The target is a TonB-like protein from Kordia.

Target sequence: MKANKTYIYIALLLVFLSCNSKKETEVTQKPEYLDDIGDTTFNPALDNANFKFCDSTNVLHKRASVAYTGGITAMEKELIKKYKKQPAFESFTGYFFIRFAVNCNNESGRFRWEIVDEEFKETSCPKALEEEIISTVKSLQQWNYPIYRGKSYDGYTFIIVKLKNGNILRS

Starting minibinder sequence: SVGKLQDLTVIEVYRFLVKRIREVKEANPGLSPDEVMREAKRQLIVEASPNPDNAGHLQAMLNA

A model of the two together, with the target as the first chain:
Amino acid sequence: MKANKTYIYIALLLVFLSCNSKKETEVTQKPEYLDDIGDTTFNPALDNANFKFCDSTNVLHKRASVAYTGGITAMEKELIKKYKKQPAFESFTGYFFIRFAVNCNNESGRFRWEIVDEEFKETSCPKALEEEIISTVKSLQQWNYPIYRGKSYDGYTFIIVKLKNGNILRS
Amino acid sequence: SVGKLQDLTVIEVYRFLVKRIREVKEANPGLSPDEVMREAKRQLIVEASPNPDNAGHLQAMLNA
Repeated sequence: MKANKTYIYIALLLVFLSCNSKKETEVTQKPEYLDDIGDTTFNPALDNANFKFCDSTNVLHKRASVAYTGGITAMEKELIKKYKKQPAFESFTGYFFIRFAVNCNNESGRFRWEIVDEEFKETSCPKALEEEIISTVKSLQQWNYPIYRGKSYDGYTFIIVKLKNGNILRS
Repeated sequence: SVGKLQDLTVIEVYRFLVKRIREVKEANPGLSPDEVMREAKRQLIVEASPNPDNAGHLQAMLNA
């Protein structure tokens, strides 16, 4: 089964746990990435100066996630309710991949995003659509910061907003 | 590589998802974009299943 090449790699890694000196050669050679968790550095062109981490040295990027009250279903229903479609948006079909932080007061900030088409290739869209999607996501208020082993953290996450002919669709 | 999901950051999860989307598209040219997205997420979650903490984290990030 060709689609299971990744299962094969996982199984091989598990089998070689004791001798996996080369298992991450390519992965460990990738720089960067660790950026880090995405752009926690303040950027005045993009960021609300009033958003602050509660402890910027201890933002949780793994093990537990930011959540939304009512789950993705409730989040997507709220996006659809708040989104103000315009006729010019009807030309866009694709996805917004949106990364952001949620602090220990459940405020969101540090938004970064990428826009892709139906082939999942980076693309652009009308500026007004980009602004409307991002402002709608910023308006969501039912985030839940992560709790891991009884301790509260600032968290980092991403969401995917799907559009078809300018309409936000549920996933 | 996916067997290392237990320590993945959000950016690494994003990168693995994008890579898997491309792999699913290539292997299944008849799937719609929605079907490709769902299958890519499903495969990553299943592959993380030997590590229950990672599988729970991926489920929360990708399907919650």

All structures and binding outcomes here are computed predictions that only experiments could confirm.

## Round 1

In the binder's first helix, Y14 touches target F97 and F158 and hydrogen-bonds to E114, while R15 meets target Y33. In its third helix, H57 lies along target K62 to S65. How does the Y14W, R15F, H57R variant bind compared with the starting design?

Prediction: About equally, so the start remains the running best. W14 spreads onto target I98 and R99 but lacks the E114 bond, F15 moves to target P31, and R57 bonds to the backbone of target H61. Gains and losses may cancel.

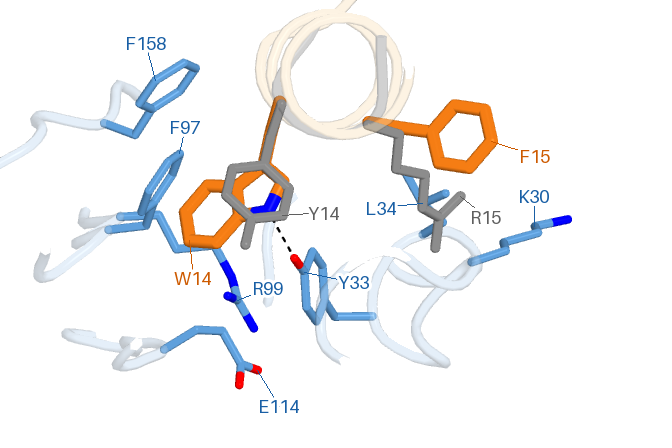
Y14W and R15F near target Y33, F97, R99, E114 and F158, with old side chains gray, new ones orange and target residues blue. Only one of the repeated predictions is pictured each time, with dashes for its possible hydrogen bonds; a bond that most other predictions lack is treated as absent in the text.

## Round 2

Binder E47, in the second helix, has no lasting target contact. What is the verdict on E47Q?

Prediction: Detrimental. Q47 makes no steady contact either, but the binder shifts and its D34 loses packing against target K162. Local contacts do not explain the decline.

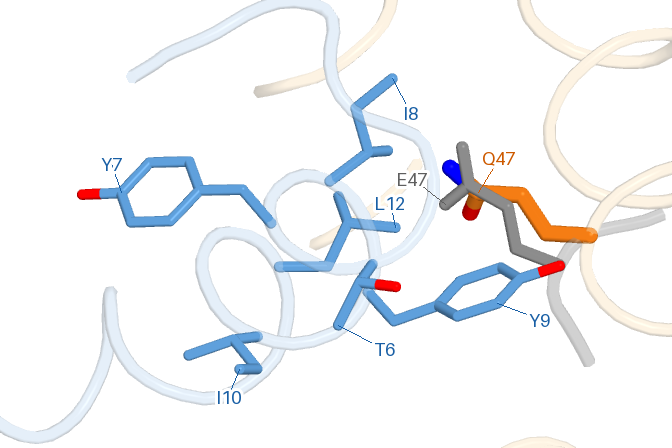
E47Q with target T6 to I10 and L12.

## Round 3

Binder loop residue D7 forms a salt bridge with target R63. Does D7E strengthen binding?

Prediction: No, binding stays about the same. The longer glutamate pairs with both target K62 and R63, but its extra flexibility may offset the added attraction.

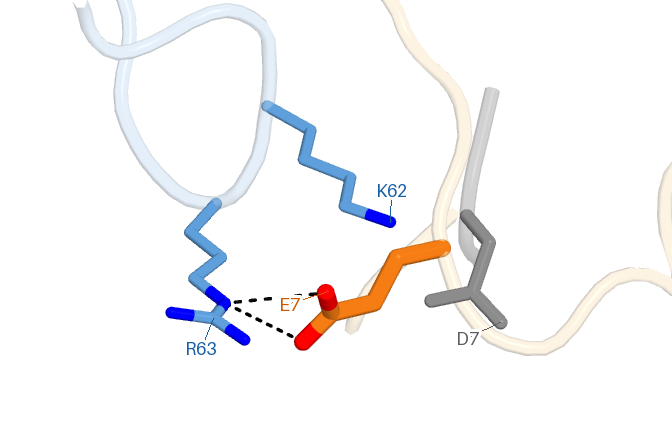
D7E beside target K62 and R63.

## Round 4

Binder T9 grazes target H61. In the first helix, V10 shares a backbone hydrogen bond with that histidine and rests on target Y156, T157 and F158, while K25 pairs with target E119. Is the T9M, V10T, K25Y variant worse than the running best?

Prediction: Yes, worse. M9 meets target H61 and K62, T10 bonds to the backbone of target Y156, and Y25 touches target E119 and F120. The binder moves, and losing the H61 bond and E119 salt bridge may outweigh these additions.

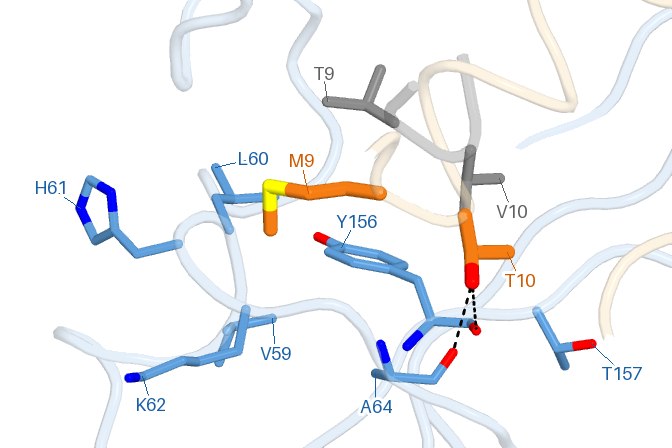
V10T and T9M near target H61, K62, Y156 and T157.

## Round 5

Binder V2 has no steady partner, while P33, in the second helix, sits against target Y95, E118 and F120. What happens to binding with V2G and P33N?

Prediction: It likely stays put. G2 remains free, and N33 keeps target F120 and bonds to the backbone of E118. That bond may compensate for contacts lost as the binder resettles.

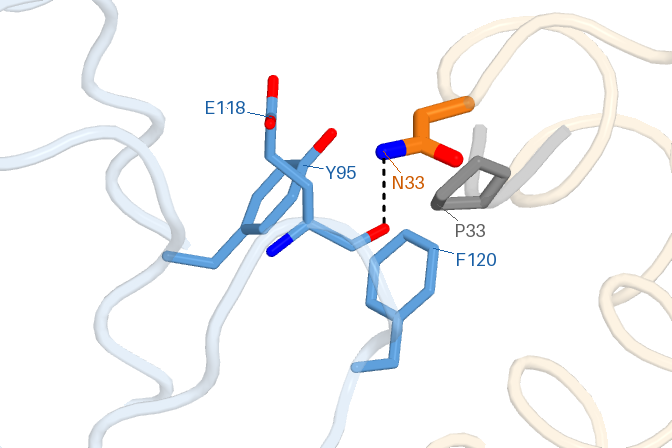
P33N beside target Y95, E118 and F120.

## Round 6

Binder I11, in the first helix, touches target G38. How does the I11L variant bind compared with the running best?

Prediction: Much as the running best does. The binder repositions and L11 meets target R99 instead, apparently an even trade between side chains of equal size.

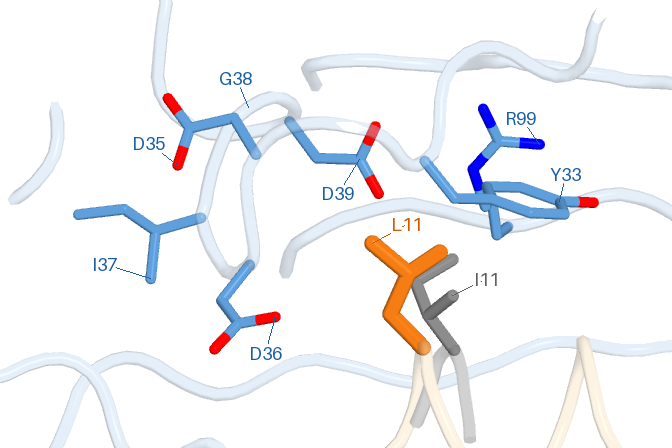
I11L near target Y33, D35 to D39 and R99.

## Round 7

Binder loop residue K4 has no regular contact, and I11 still touches target G38. What is the verdict on K4Y with I11F?

Prediction: Neutral. Y4 brushes target Y33, and F11 reaches target I37, G38, R99 and Y156, while binder L62 leaves target F158. Position 11 seems to tolerate different hydrophobic shapes without rewarding extra bulk.

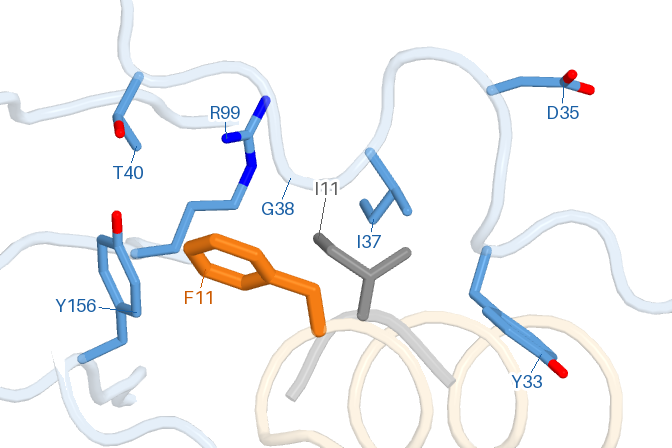
I11F among target I37, G38, R99 and Y156.

## Round 8

Binder I21, in the first helix, rests against target F120. Does I21L strengthen binding?

Prediction: Yes, greatly, and I21L enters the running best. L21 touches both target F97 and F120. Binder L17 also reaches F97, and binder Y14 adds hydrogen bonds to target R99 and the F97 backbone. Moving the side chain's branch outward probably seats the helix better on this aromatic surface, outweighing losses such as the salt bridge to target E119.

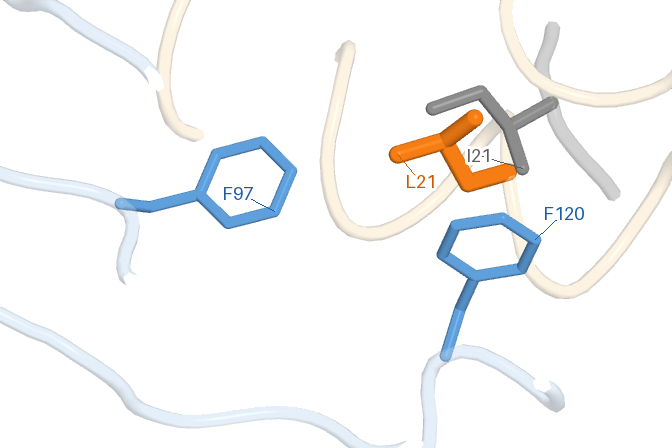
I21L beside target F97 and F120.

## Round 9

Binder Y14 now lies against target F97, R99, E114 and F158, hydrogen-bonding to R99, E114 and the F97 backbone. Is Y14F worse at binding than the running best?

Prediction: Yes, worse. F14 keeps the same neighbors but loses those bonds, suggesting that the hydroxyl matters in this arrangement. Tryptophan's tolerance in round 1 comes with a larger ring, other edits and a smaller bond network to lose.

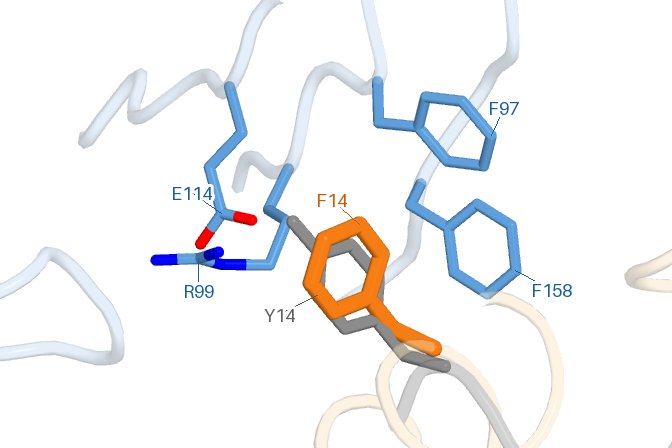
Y14F with target F97, R99, E114 and F158, the old binder overlaid on the new pose.

## Round 10

Binder H57 runs along target K62 to S65, hydrogen-bonding to S65 and the backbone of target A64. What happens to binding with H57L?

Prediction: It likely holds steady. L57 touches only target A64, so the histidine's hydrogen bonds appear to add little, perhaps because water satisfies those groups equally well.

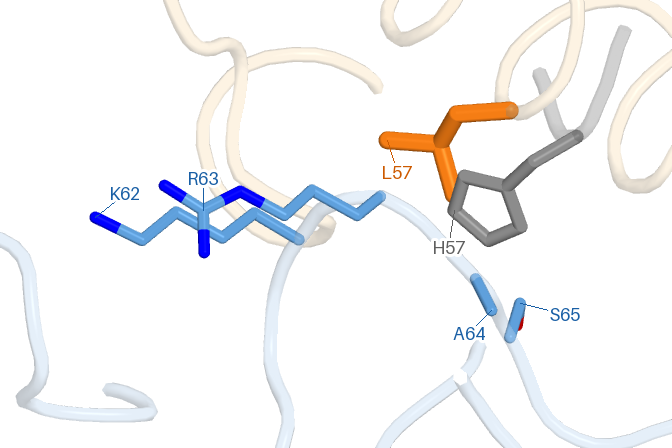
H57L with target K62 to S65, the old binder overlaid on the new pose.

## Round 11

Binder Y14 combines ring contacts to target F97 and F158 with hydrogen bonds to target R99 and E114. How does the Y14R variant bind compared with the running best?

Prediction: Far more weakly. R14 forms a salt bridge with target E114 but brings positive charge close to R99, and binder L21 loses target F97. Repulsion and the missing tyrosine interactions probably overwhelm the new pairing.

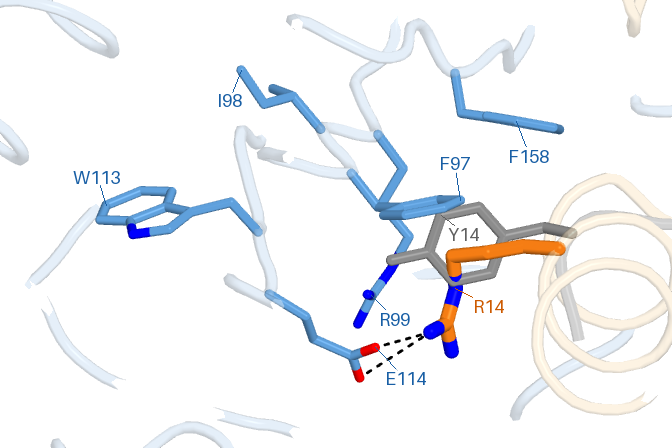
Y14R among target F97, R99, E114 and F158.

## Round 12

In the binder's third helix, H57 contacts target K62 to S65 and M61 leans on target F158. What is the verdict on H57Q with M61S?

Prediction: Detrimental. Q57 keeps target K62 and bonds to the R63 backbone, but S61 scarcely reaches target F158. Binder L62 also leaves that ring, and binder D7 loses its salt bridge. Uncovering F158 is a plausible cause, though neither edit is tested alone.

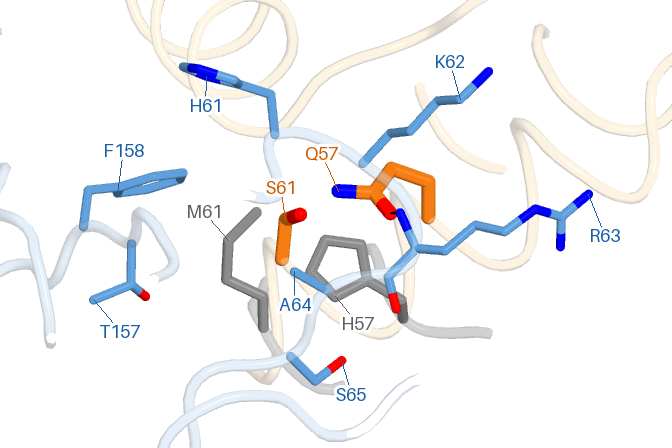
H57Q and M61S near target H61 to S65, T157 and F158.

## Round 13

Binder N54, in the third helix, touches target K62 and hydrogen-bonds to the R63 backbone. Does N54K strengthen binding?

Prediction: No, binding gets weaker. K54 finds no steady partner, and binder Y14 and L17 lose interactions with target F97. Lysine probably suits this positively charged loop less well than a short, neutral amide.

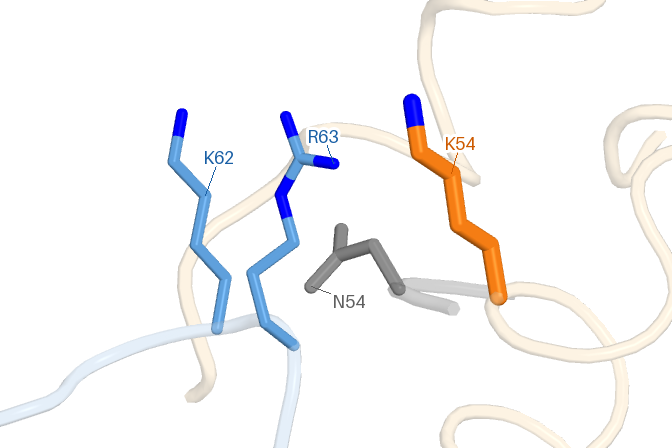
N54K beside target K62 and R63.

## Round 14

Binder loop residue L8 only skims target K62. Is L8Y worse at binding than the running best?

Prediction: Yes, worse. Y8 makes only glancing contact with target H61 and K62, which leaves the loss unexplained.

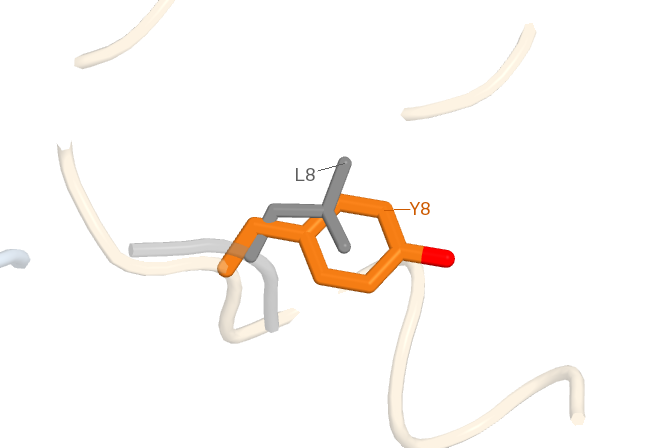
L8Y, with no target residue close enough to draw.

## Round 15

Binder D7 contacts target K62 and pairs with R63, while binder H57 follows the same target loop to S65. What happens to binding with D7E and H57F?

Prediction: It likely goes up, and both edits join the running best. E7 forms salt bridges with target K62 and R63, and F57 lies against both and S65. The acid may hold their charged tips while the ring covers their hydrocarbon stems. D7E alone is neutral in an earlier design, but H57F is never isolated, so the credit stays with the pair.

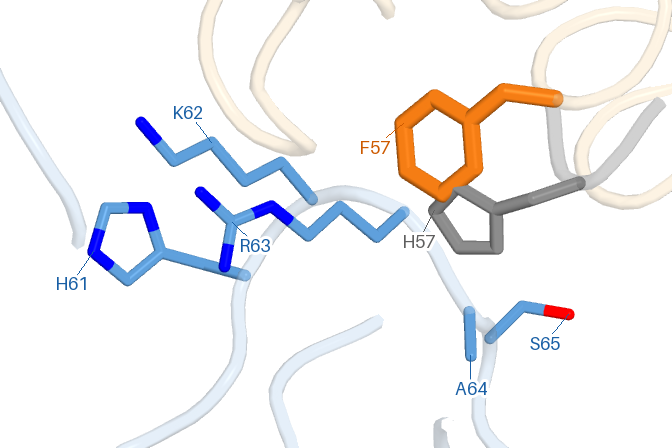
H57F beside target H61 to S65.

## Round 16

Binder E7 pairs with target K62 and R63, Q43 in the second helix has no steady contact, and the binder's terminal A64 grazes target I72. How does the E7K, Q43E, A64V variant bind compared with the running best?

Prediction: More weakly. K7 gives up the salt bridges and sits near the like charge of target R63, while E43 and V64 have no lasting partners. Charge reversal is the likeliest cause, though it is not isolated.

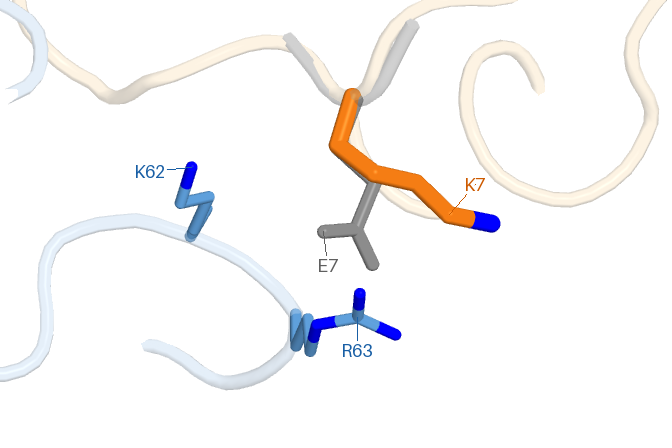
E7K with target K62 and R63, the old binder overlaid on the new pose.

## Round 17

Binder L17 touches target F158. Binder R22 and V36, in the first and second helices, meet target F120, with R22 also bonding to its backbone. What is the verdict on L17I, R22N and V36I?

Prediction: Detrimental. I17 adds target F97 and I36 keeps F120, but N22 hardly reaches the target. The binder shifts, separating its E7 from target K62. Losing arginine's reach may contribute, as may the altered hydrophobic shapes.

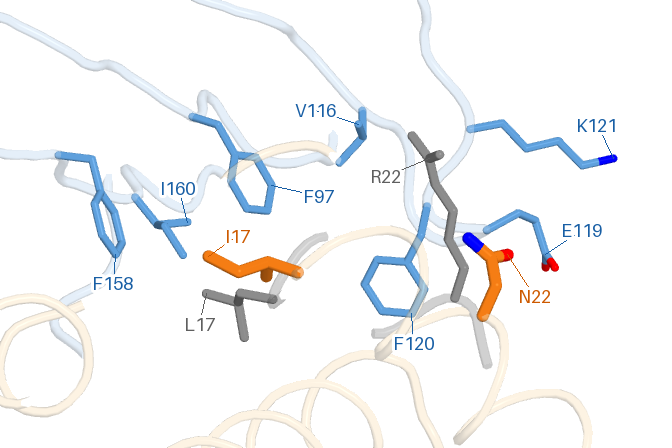
R22N and L17I near target F97, E119, F120 and F158.

## Round 18

Binder E7 bridges target K62 and R63, R22 holds target F120, and binder L62 brushes target F158. Do E7R, R22L and L62Q strengthen binding?

Prediction: No, binding gets much weaker. R7 only grazes target K62, as L22 does E119 and F120, and Q62 does I72. The displaced binder loses hydrogen bonds to target H61 and R99. Loosening both ends of the first helix together may explain the large drop.

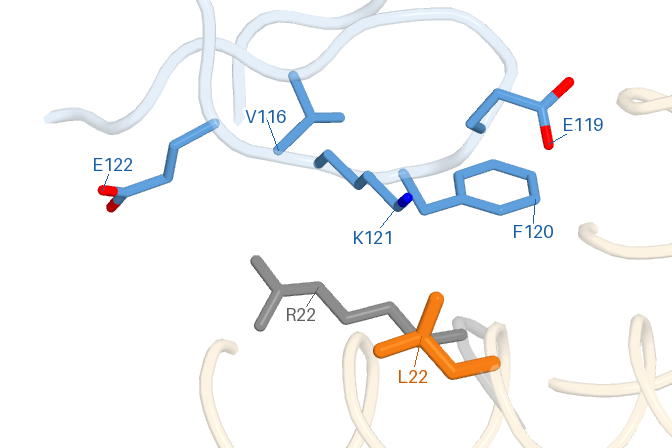
R22L near target V116 and E119 to E122.

## Round 19

Binder V18, in the first helix, touches target F97. G56, in the third, has no steady contact, and binder A64 skims target I72. Is the V18L, G56A, A64V variant worse than the running best?

Prediction: No, it is better, and all three edits are kept. L18 stays on target F97 and binder L17 regains it, while F57 leaves target S65. A56 and V64 have no steady partners. Leucine and alanine favor helices more than valine and glycine, so firmer helices may help, but the individual contributions are unknown.

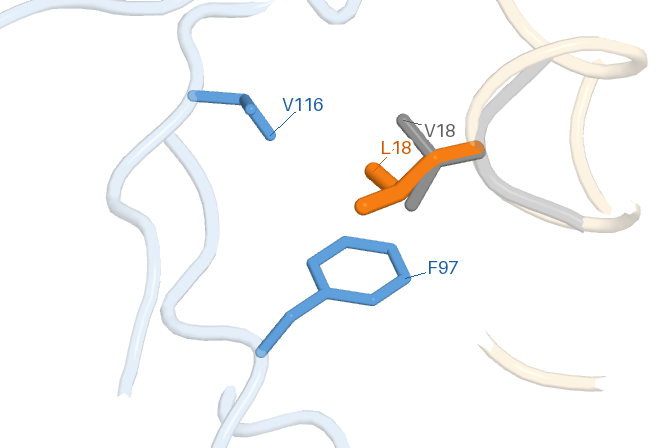
V18L beside target F97 and V116.

## What the predictions favor

The best design overall carries D7E, V18L, I21L, G56A, H57F and A64V, and is predicted to bind far better than the start.

Final sequence: SVGKLQELTVIEVYRFLLKRLREVKEANPGLSPDEVMREAKRQLIVEASPNPDNAAFLQAMLNV

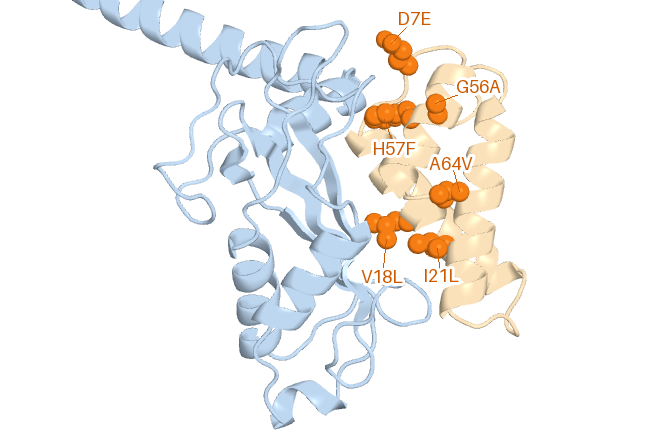
The final complex, with the target pale blue, the binder pale orange and changed side chains as orange spheres.

The predictions favor hydrophobic cover for target F97, F120 and F158. Leucine at binder position 21 gives the clearest gain, with binder V13, L17, L18, V36 and M61 completing the surface. Position 14 does best to keep tyrosine, whose ring fits this patch while its hydroxyl bonds to target R99, E114 and the F97 backbone.

At the target's K62 and R63, the favored pairing is glutamate at binder position 7 with phenylalanine at 57. The better designs also retain binder V10, whose backbone bonds to target H61, the long R22 beside target F120, and the neutral N54.

The predictions argue against positive charge at binder positions 14 and 54 and, from combined edits, at 7. Shortening 22 or 61 also looks risky. Extra contacts alone do not ensure a predicted gain, and positions with little contact, such as binder L8 and E47, are not automatically safe to change.